Client: How does a nanobody grip a surface where acidic and basic side chains sit among exposed hydrophobic ones? My target is a winged helix DNA-binding domain-containing protein from Actinomycetes.

Target sequence: MTEQEEKPGRDPIFETGPRLALCALLQGAEWVDFATARDMLGATDSAISRHSRALEDAGYLEVRKGSVGRRPRTWFRLTKTGQTAIRSHLDWLTRLRETLDT

Starting nanobody: QVQLQESGGGLVQPGGSLRLSCAASGFTFKDYTMSWVRQAPGKGLEVVSDISGSGKERYYADSVRGRFTISRDNAKNTLYLQMNSLKPEDTAVYYCAKDAPGDGLISPAYRGPGTQVTVSS

Backbone model:
């Protein structure tokens, strides 16, 4: 592929509800810590780890680690690529909805 | 811009109680872990307590566990710290802080100006 265009349309990585929900929580490019993301999604630790790893491997999520009061901490933020990818996926869903009732 | 304003500090005798409040604006309060951080005279910053965005997970430093209770009201964008059984070593400036990676808890951009708590006989 020689083009530098946005990734068009459907991306199967977002067809897992928890991943779509995590990306929705992270919109706005703010850092959100692991415990807050888990609590807001009603997920287990292992589910957050699995879904964040999949998004990170795709280049859609930035993960930072550190400590607060000597406690290990992990934070999540969407990359620019991730922001573009979720927007393209949602645009694809909008187009699909619009053509289904004709 | 993050805006945080602490209140409720003051002078109290050992064994007394105080309730700190922190009014938050400029960000989606419910989405973030929030912290109380204190600085005693001549000392560095210590994380006293933090609470997850939903309020379901809380942390306490060993020095305050069992005496302090963190809470939040997401409808009012307000963070609280109930401090009971206060000791002279609790004397410090108490800061409300929005959680962020790196040194965010000590940056003025992510904390309020603080409220003084003095415990002395």
């Amino acid at each position: 592929m020689t083009e530098q265009e946005e990734k068009p349309g459907r991306d199967p990585i977002f067809e897992t509800g928890p991943r779509l929900a995590l990306c929705a929580l992270l919109q706005g490019a703010e850092w959100v810590d692991f415990a807050t993301a888990r609590d807001m999604l009603g997920a287990t630790d292992s589910a957050i780890s699995r879904h964040s790893r999949a998004l990170e491997d795709a280049g859609y999520l930035e993960v930072r680690k550190g400590s607060v009061g000597r406690r290990p901490r992990t934070w999540f933020r969407l990359t620019k690529t991730g922001q573009t990818a979720i927007r393209s996926h949602l645009d694809w869903l909008t187009r699909l909805r619009e053509t289904l009732d004709t | 811009q993050v805006q945080l304003q602490e209140s409720g500090g003051g002078l109290v005798q050992p064994g007394g109680s105080l309730r700190l409040s922190c009014a938050a604006s400029g960000f989606t309060f419910k989405d973030y872990t929030m912290s109380w951080v204190r600085q005693a005279p001549g000392k560095g910053l210590e994380v006293v307590s933090d609470i997850s965005g939903s309020g379901k997970e809380r942390y306490y430093a060993d020095s305050v566990r069992g005496r302090f209770t963190i809470s939040r009201d997401n409808a009012k964008n307000t963070l609280y710290l109930q401090m009971n059984s206060l000791k002279p070593e609790d004397t410090a400036v108490y800061y409300c802080a929005k959680d962020a990676p790196g040194d965010g808890l000590i940056s003025p951009a992510y904390r309020g100006p603080g409220t003084q708590v003095t415990v002395s006989s």

Consultant: It has to cover nonpolar surface while compensating any charges it takes out of water. All the structures and outcomes here are computed predictions about the interface, not measurements. Numbering runs sequentially along each chain, not by an antibody scheme.

Client: Give me a call on G104K: keep, cut, or indifferent?

Consultant: Keep; predicted binding improves, making this the incumbent, our best design so far. Gly104 in CDR3 has no steady target contact, and lysine only grazes the target's Trp31. The binder's Ser54 gains packing against target Asp39, but the contacts don't clearly explain the benefit.

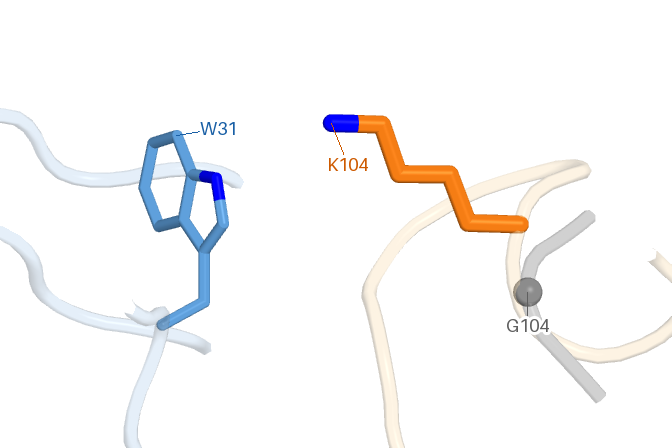
G104K beside Trp31, with the old residue gray, the new one orange and the target blue. Each close-up shows one of several predicted models, with close polar atoms joined by dashes; the discussion ignores those that don't recur across predictions.

Client: Before I order Y59I, does it hurt binding?

Consultant: Yes, predicted binding suffers badly. Both side chains at this CDR2 position rest against target Arg71, but with isoleucine the binder's Asp50 loses its salt bridge to that arginine. Tyrosine stays; its flat ring may hold Arg71 in place.

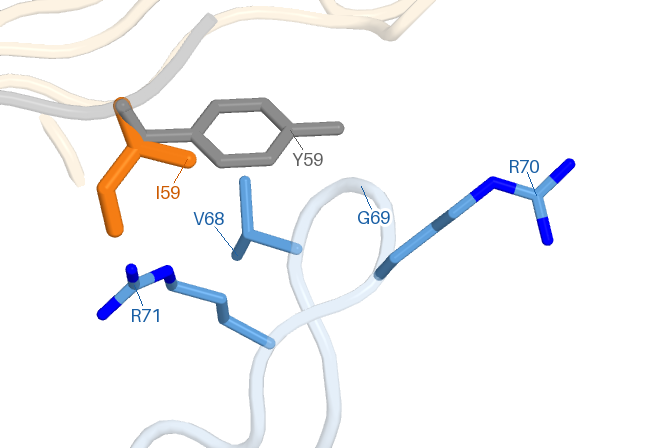
Y59I with target Val68, Gly69, Arg70 and Arg71.

Client: Does G53S gain or lose affinity relative to the incumbent?

Consultant: It loses predicted affinity. Gly53 in CDR2 hydrogen-bonds through its backbone to target Thr36. Serine also bonds to Thr36, so the cost may lie in tight space or a backbone shape that suits glycine.

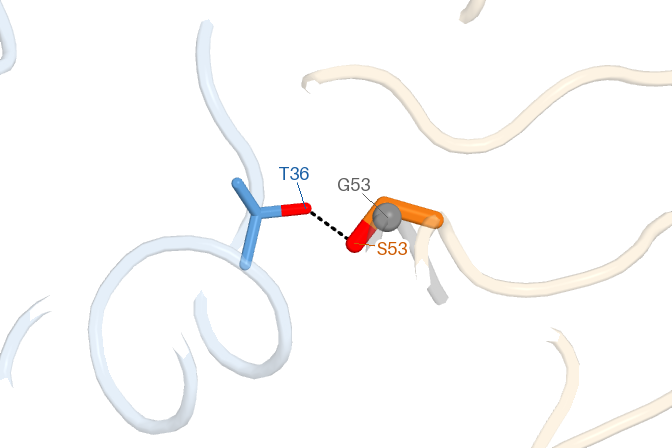
G53S beside target Thr36.

Client: Is the binder improved by D99L?

Consultant: It appears not; modelled binding worsens. Asp99 in CDR3, although near the target's like-charged Asp33, forms a salt bridge with target Arg73 and hydrogen-bonds to Trp75. Leucine offers only packing against the target's Val68 and Arg73, apparently a poor exchange.

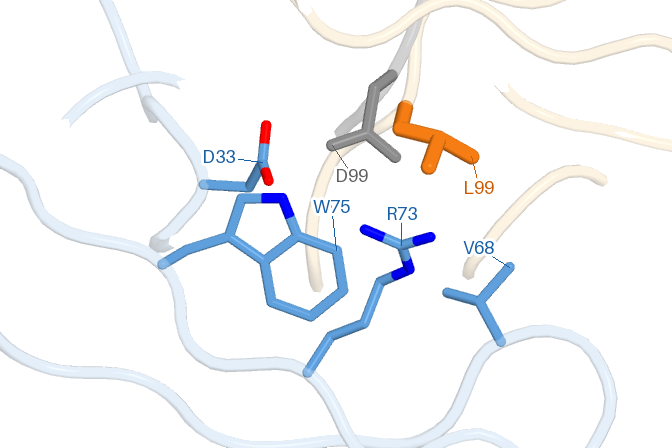
D99L among target Asp33, Val68, Arg73 and Trp75.

Client: What's your call on K30W?

Consultant: Keep; computed binding improves, and this design becomes the incumbent. Lys30 in CDR1 only brushes the target's Thr36 and Met40, whereas tryptophan settles against Met40. A broad aromatic ring is a plausible match for methionine's nonpolar, sulfur-containing side chain.

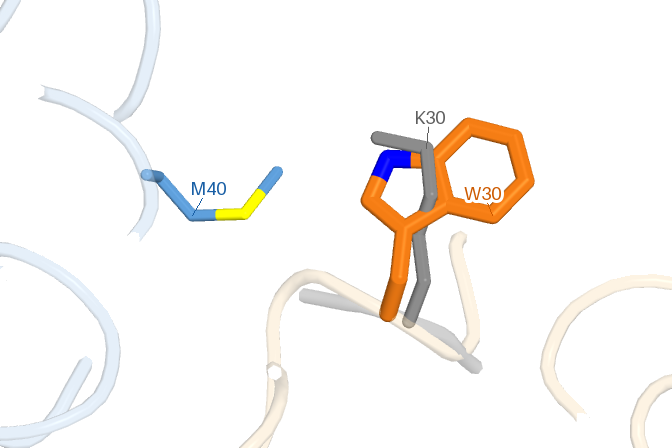
K30W beside target Met40.

Client: Would D99W hurt binding?

Consultant: Yes, severely, by prediction. The design has no reliable bound arrangement, so its contacts can't be described. Tryptophan cannot reproduce aspartate's salt bridge to target Arg73, and its bulk may be a further problem.

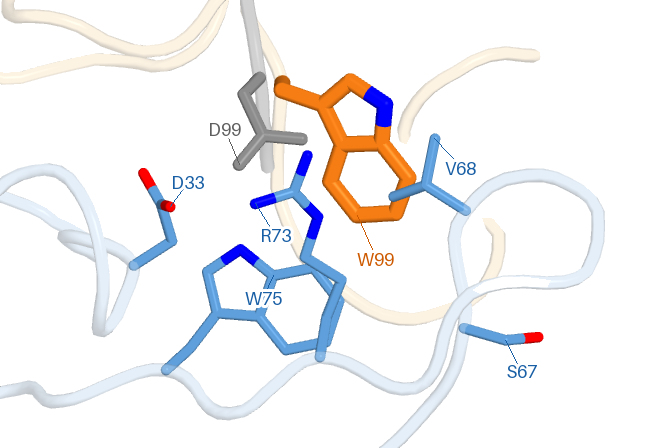
D99W with target Asp33, Val68, Arg73 and Trp75.

Client: Which way does affinity move with T33R?

Consultant: It is predicted to rise, so the change carries forward. Thr33 in CDR1 hydrogen-bonds to the target's Asp33 and Thr36. Arginine instead makes a salt bridge with that aspartate and lies against both it and target Arg73, while binder Tyr32 gains contact with target Trp31. The new pairing seems to outweigh having two arginines close together.

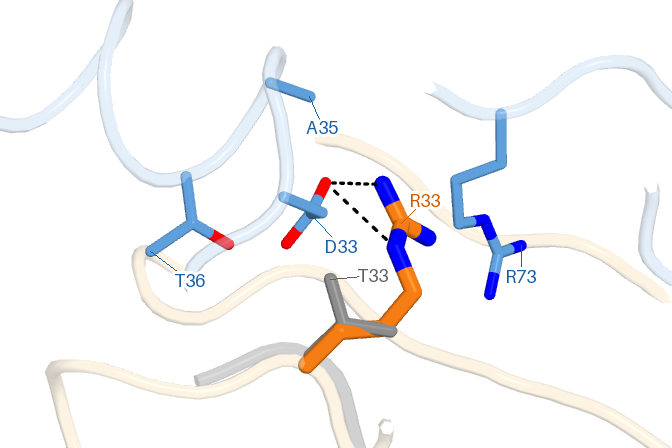
T33R among target Asp33, Ala35, Thr36 and Arg73.

Client: Is this incumbent improved by G53S?

Consultant: It appears not; predicted binding worsens again. Glycine's backbone hydrogen bond to target Thr36 gives way to simple packing. Target Arg73 also loses its contact with binder Arg33 and its salt bridge with binder Asp50, suggesting that even a small side chain disturbs the surroundings.

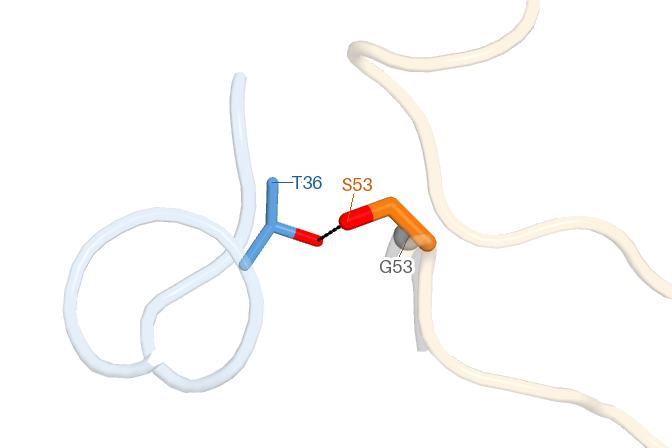
G53S and the target's Thr36.

Client: Keep or cut D50P?

Consultant: Cut; predicted binding is far worse, with no dependable placement of the binder. Asp50 in CDR2 pairs with both Arg71 and Arg73 of the target. Proline removes that charge and may also distort the backbone.

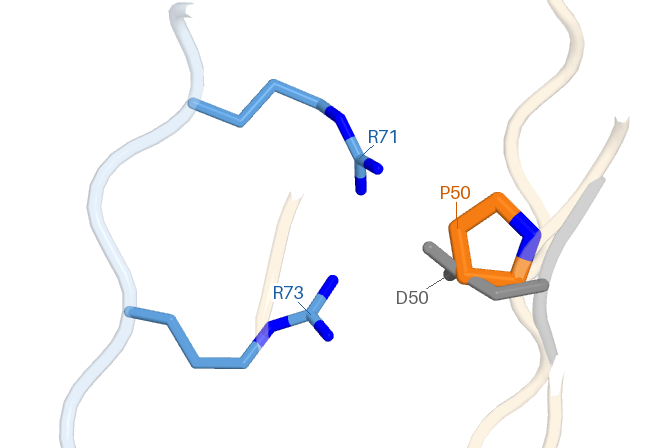
D50P laid onto the earlier design's pose, beside target Arg71 and Arg73.

Client: Before S54T goes on the order sheet, does it do harm?

Consultant: No, it's predicted to be essentially neutral, and the incumbent stands. Ser54 in CDR2 hydrogen-bonds to target Asp39. Threonine drops that bond but touches both Asp39 and Met40, and binder Lys56 gains contact with Asp39. These effects may cancel.

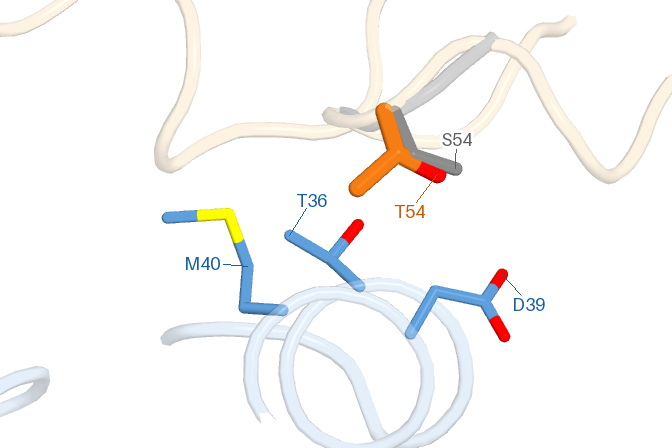
S54T with target Thr36, Asp39 and Met40.

Client: Does D31L lose or gain affinity?

Consultant: It gains modelled affinity and joins the incumbent. Asp31 in CDR1 merely skims a largely nonpolar target patch of Leu25, Ala29, Val32, Thr36 and Met40. Leucine nestles against Leu25 and Val32, and binder Trp30 now reaches Leu25 too. Hydrocarbon probably suits this patch better than a carboxylate that needs water.

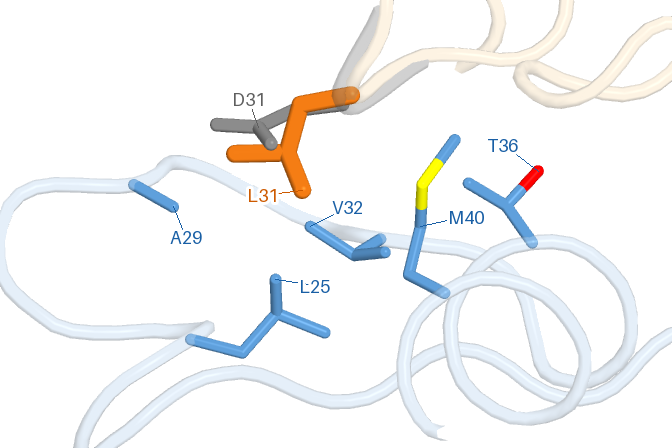
D31L among target Leu25, Ala29, Val32, Thr36 and Met40.

Client: Is R33E an improvement?

Consultant: It appears not; computed binding worsens sharply. The salt bridge to target Asp33 is replaced by two neighboring negative charges. Glutamate does pair with the target's Arg71 and Arg73, but binder Asp50 loses its bridge to Arg73, so the two binder acids may be competing.

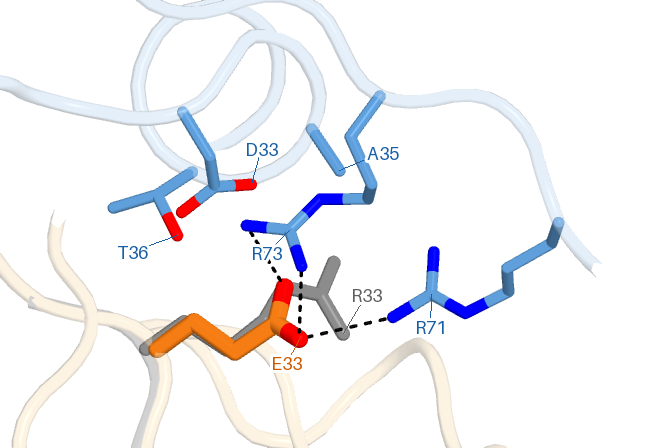
R33E with target Asp33, Thr36, Arg71 and Arg73.

Client: And R33Y: keep, cut, or indifferent?

Consultant: Cut; expected binding worsens. Tyrosine preserves packing against the target's Asp33 and Arg73 but cannot form the salt bridge, and the binder's framework Val47 loses contact with target Val68. Together with the threonine and glutamate results, this suggests that positive charge matters here.

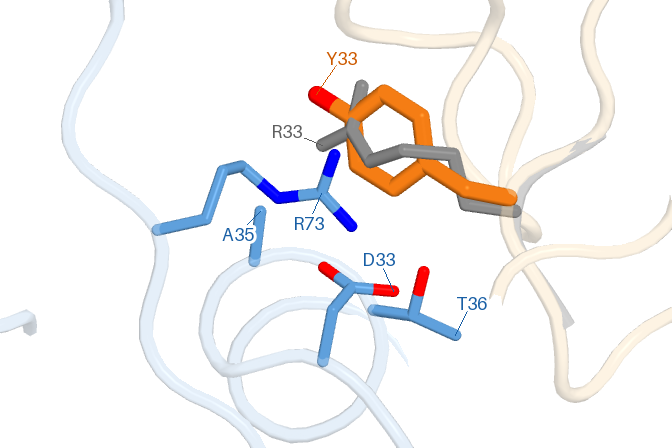
R33Y among target Asp33, Ala35, Thr36 and Arg73.

Client: If I order A100M, does binding suffer?

Consultant: No, the prediction is about level, so alanine stays. Ala100 in CDR3 has only glancing contact with target Trp75. Methionine adds equally faint contacts with the target's Glu30 and Trp31, apparently finding nothing to settle into.

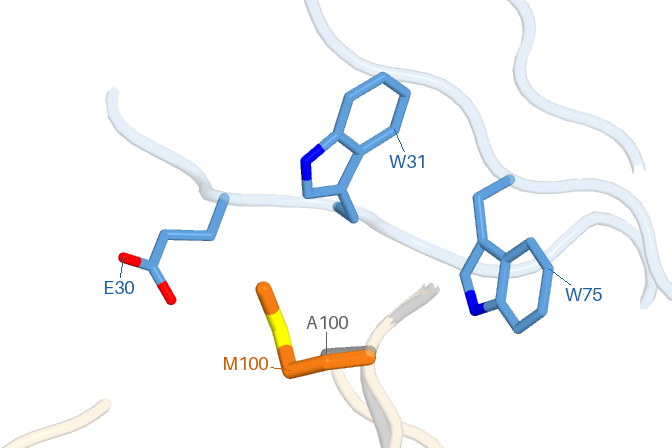
A100M near target Glu30, Trp31 and Trp75.

Client: Does affinity rise or fall with G53I?

Consultant: Predicted affinity falls steeply. Isoleucine meets the target's Thr36 and Met40 but gives up the backbone hydrogen bond. The binder's Trp30, Leu31 and Tyr32 lose packing against target Leu25, Val32 and Glu30, respectively, as though the added bulk pushes CDR1 away.

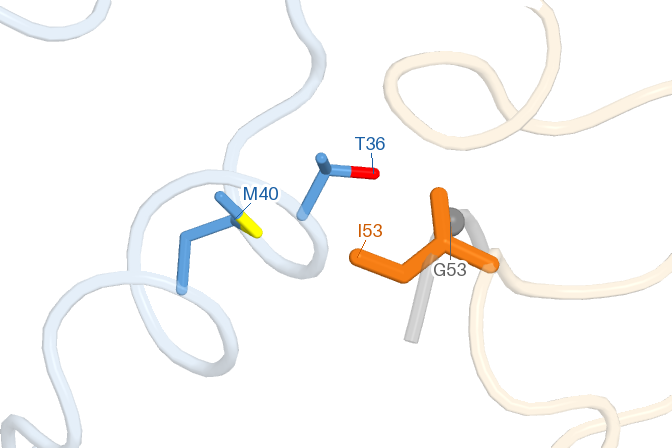
G53I beside target Thr36 and Met40.

Client: Does D50P improve the present incumbent?

Consultant: It appears not; modelled binding worsens. Proline scarcely reaches target Arg73, and the salt bridges to both Arg71 and Arg73 disappear, again suggesting that this position needs its charge.

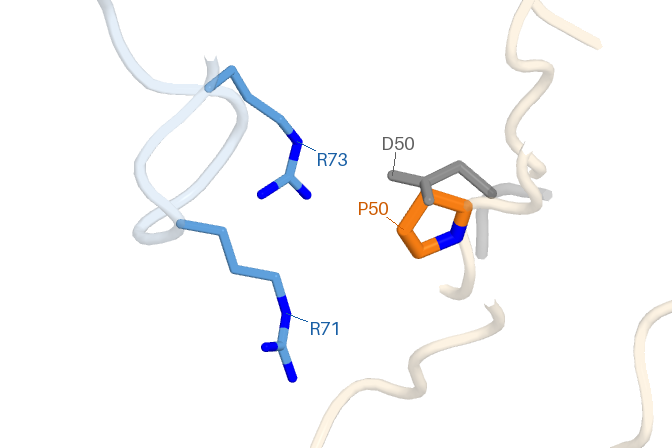
D50P beside target Arg71 and Arg73.

Client: Which design ranks best overall?

Consultant: K30W/D31L/T33R/G104K, which is predicted to bind far better than the start and has a confidently modelled interface.

Its sequence: QVQLQESGGGLVQPGGSLRLSCAASGFTFWLYRMSWVRQAPGKGLEVVSDISGSGKERYYADSVRGRFTISRDNAKNTLYLQMNSLKPEDTAVYYCAKDAPGDKLISPAYRGPGTQVTVSS

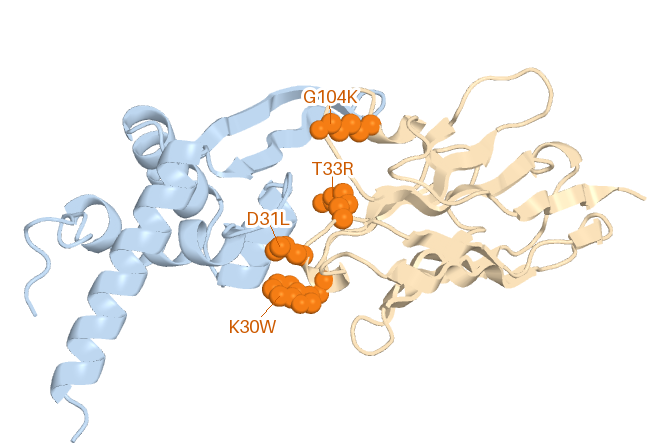
The whole final complex, with the target pale blue, the binder pale orange and the side chains of K30W/D31L/T33R/G104K as orange spheres.

Client: So what does this target want from a binder?

Consultant: The predictions favor hydrophobic side chains at binder positions 30 and 31, covering the target's Leu25, Val32 and Met40. They also favor charges matched locally: binder Arg33 against target Asp33, binder Asp50 against Arg71 and Arg73, and binder Asp99 against Arg73 and Trp75. In the binder, Tyr59 seems to support that network, and Gly53 to allow a close approach to target Thr36. Lysine is preferred to glycine at 104 for unclear reasons, while threonine at 54 and methionine at 100 make little difference.

They argue against adding a side chain at 53, putting an acid at 33, exchanging the ring at 59 for isoleucine, or trading the aspartates at 50 and 99 for nonpolar residues.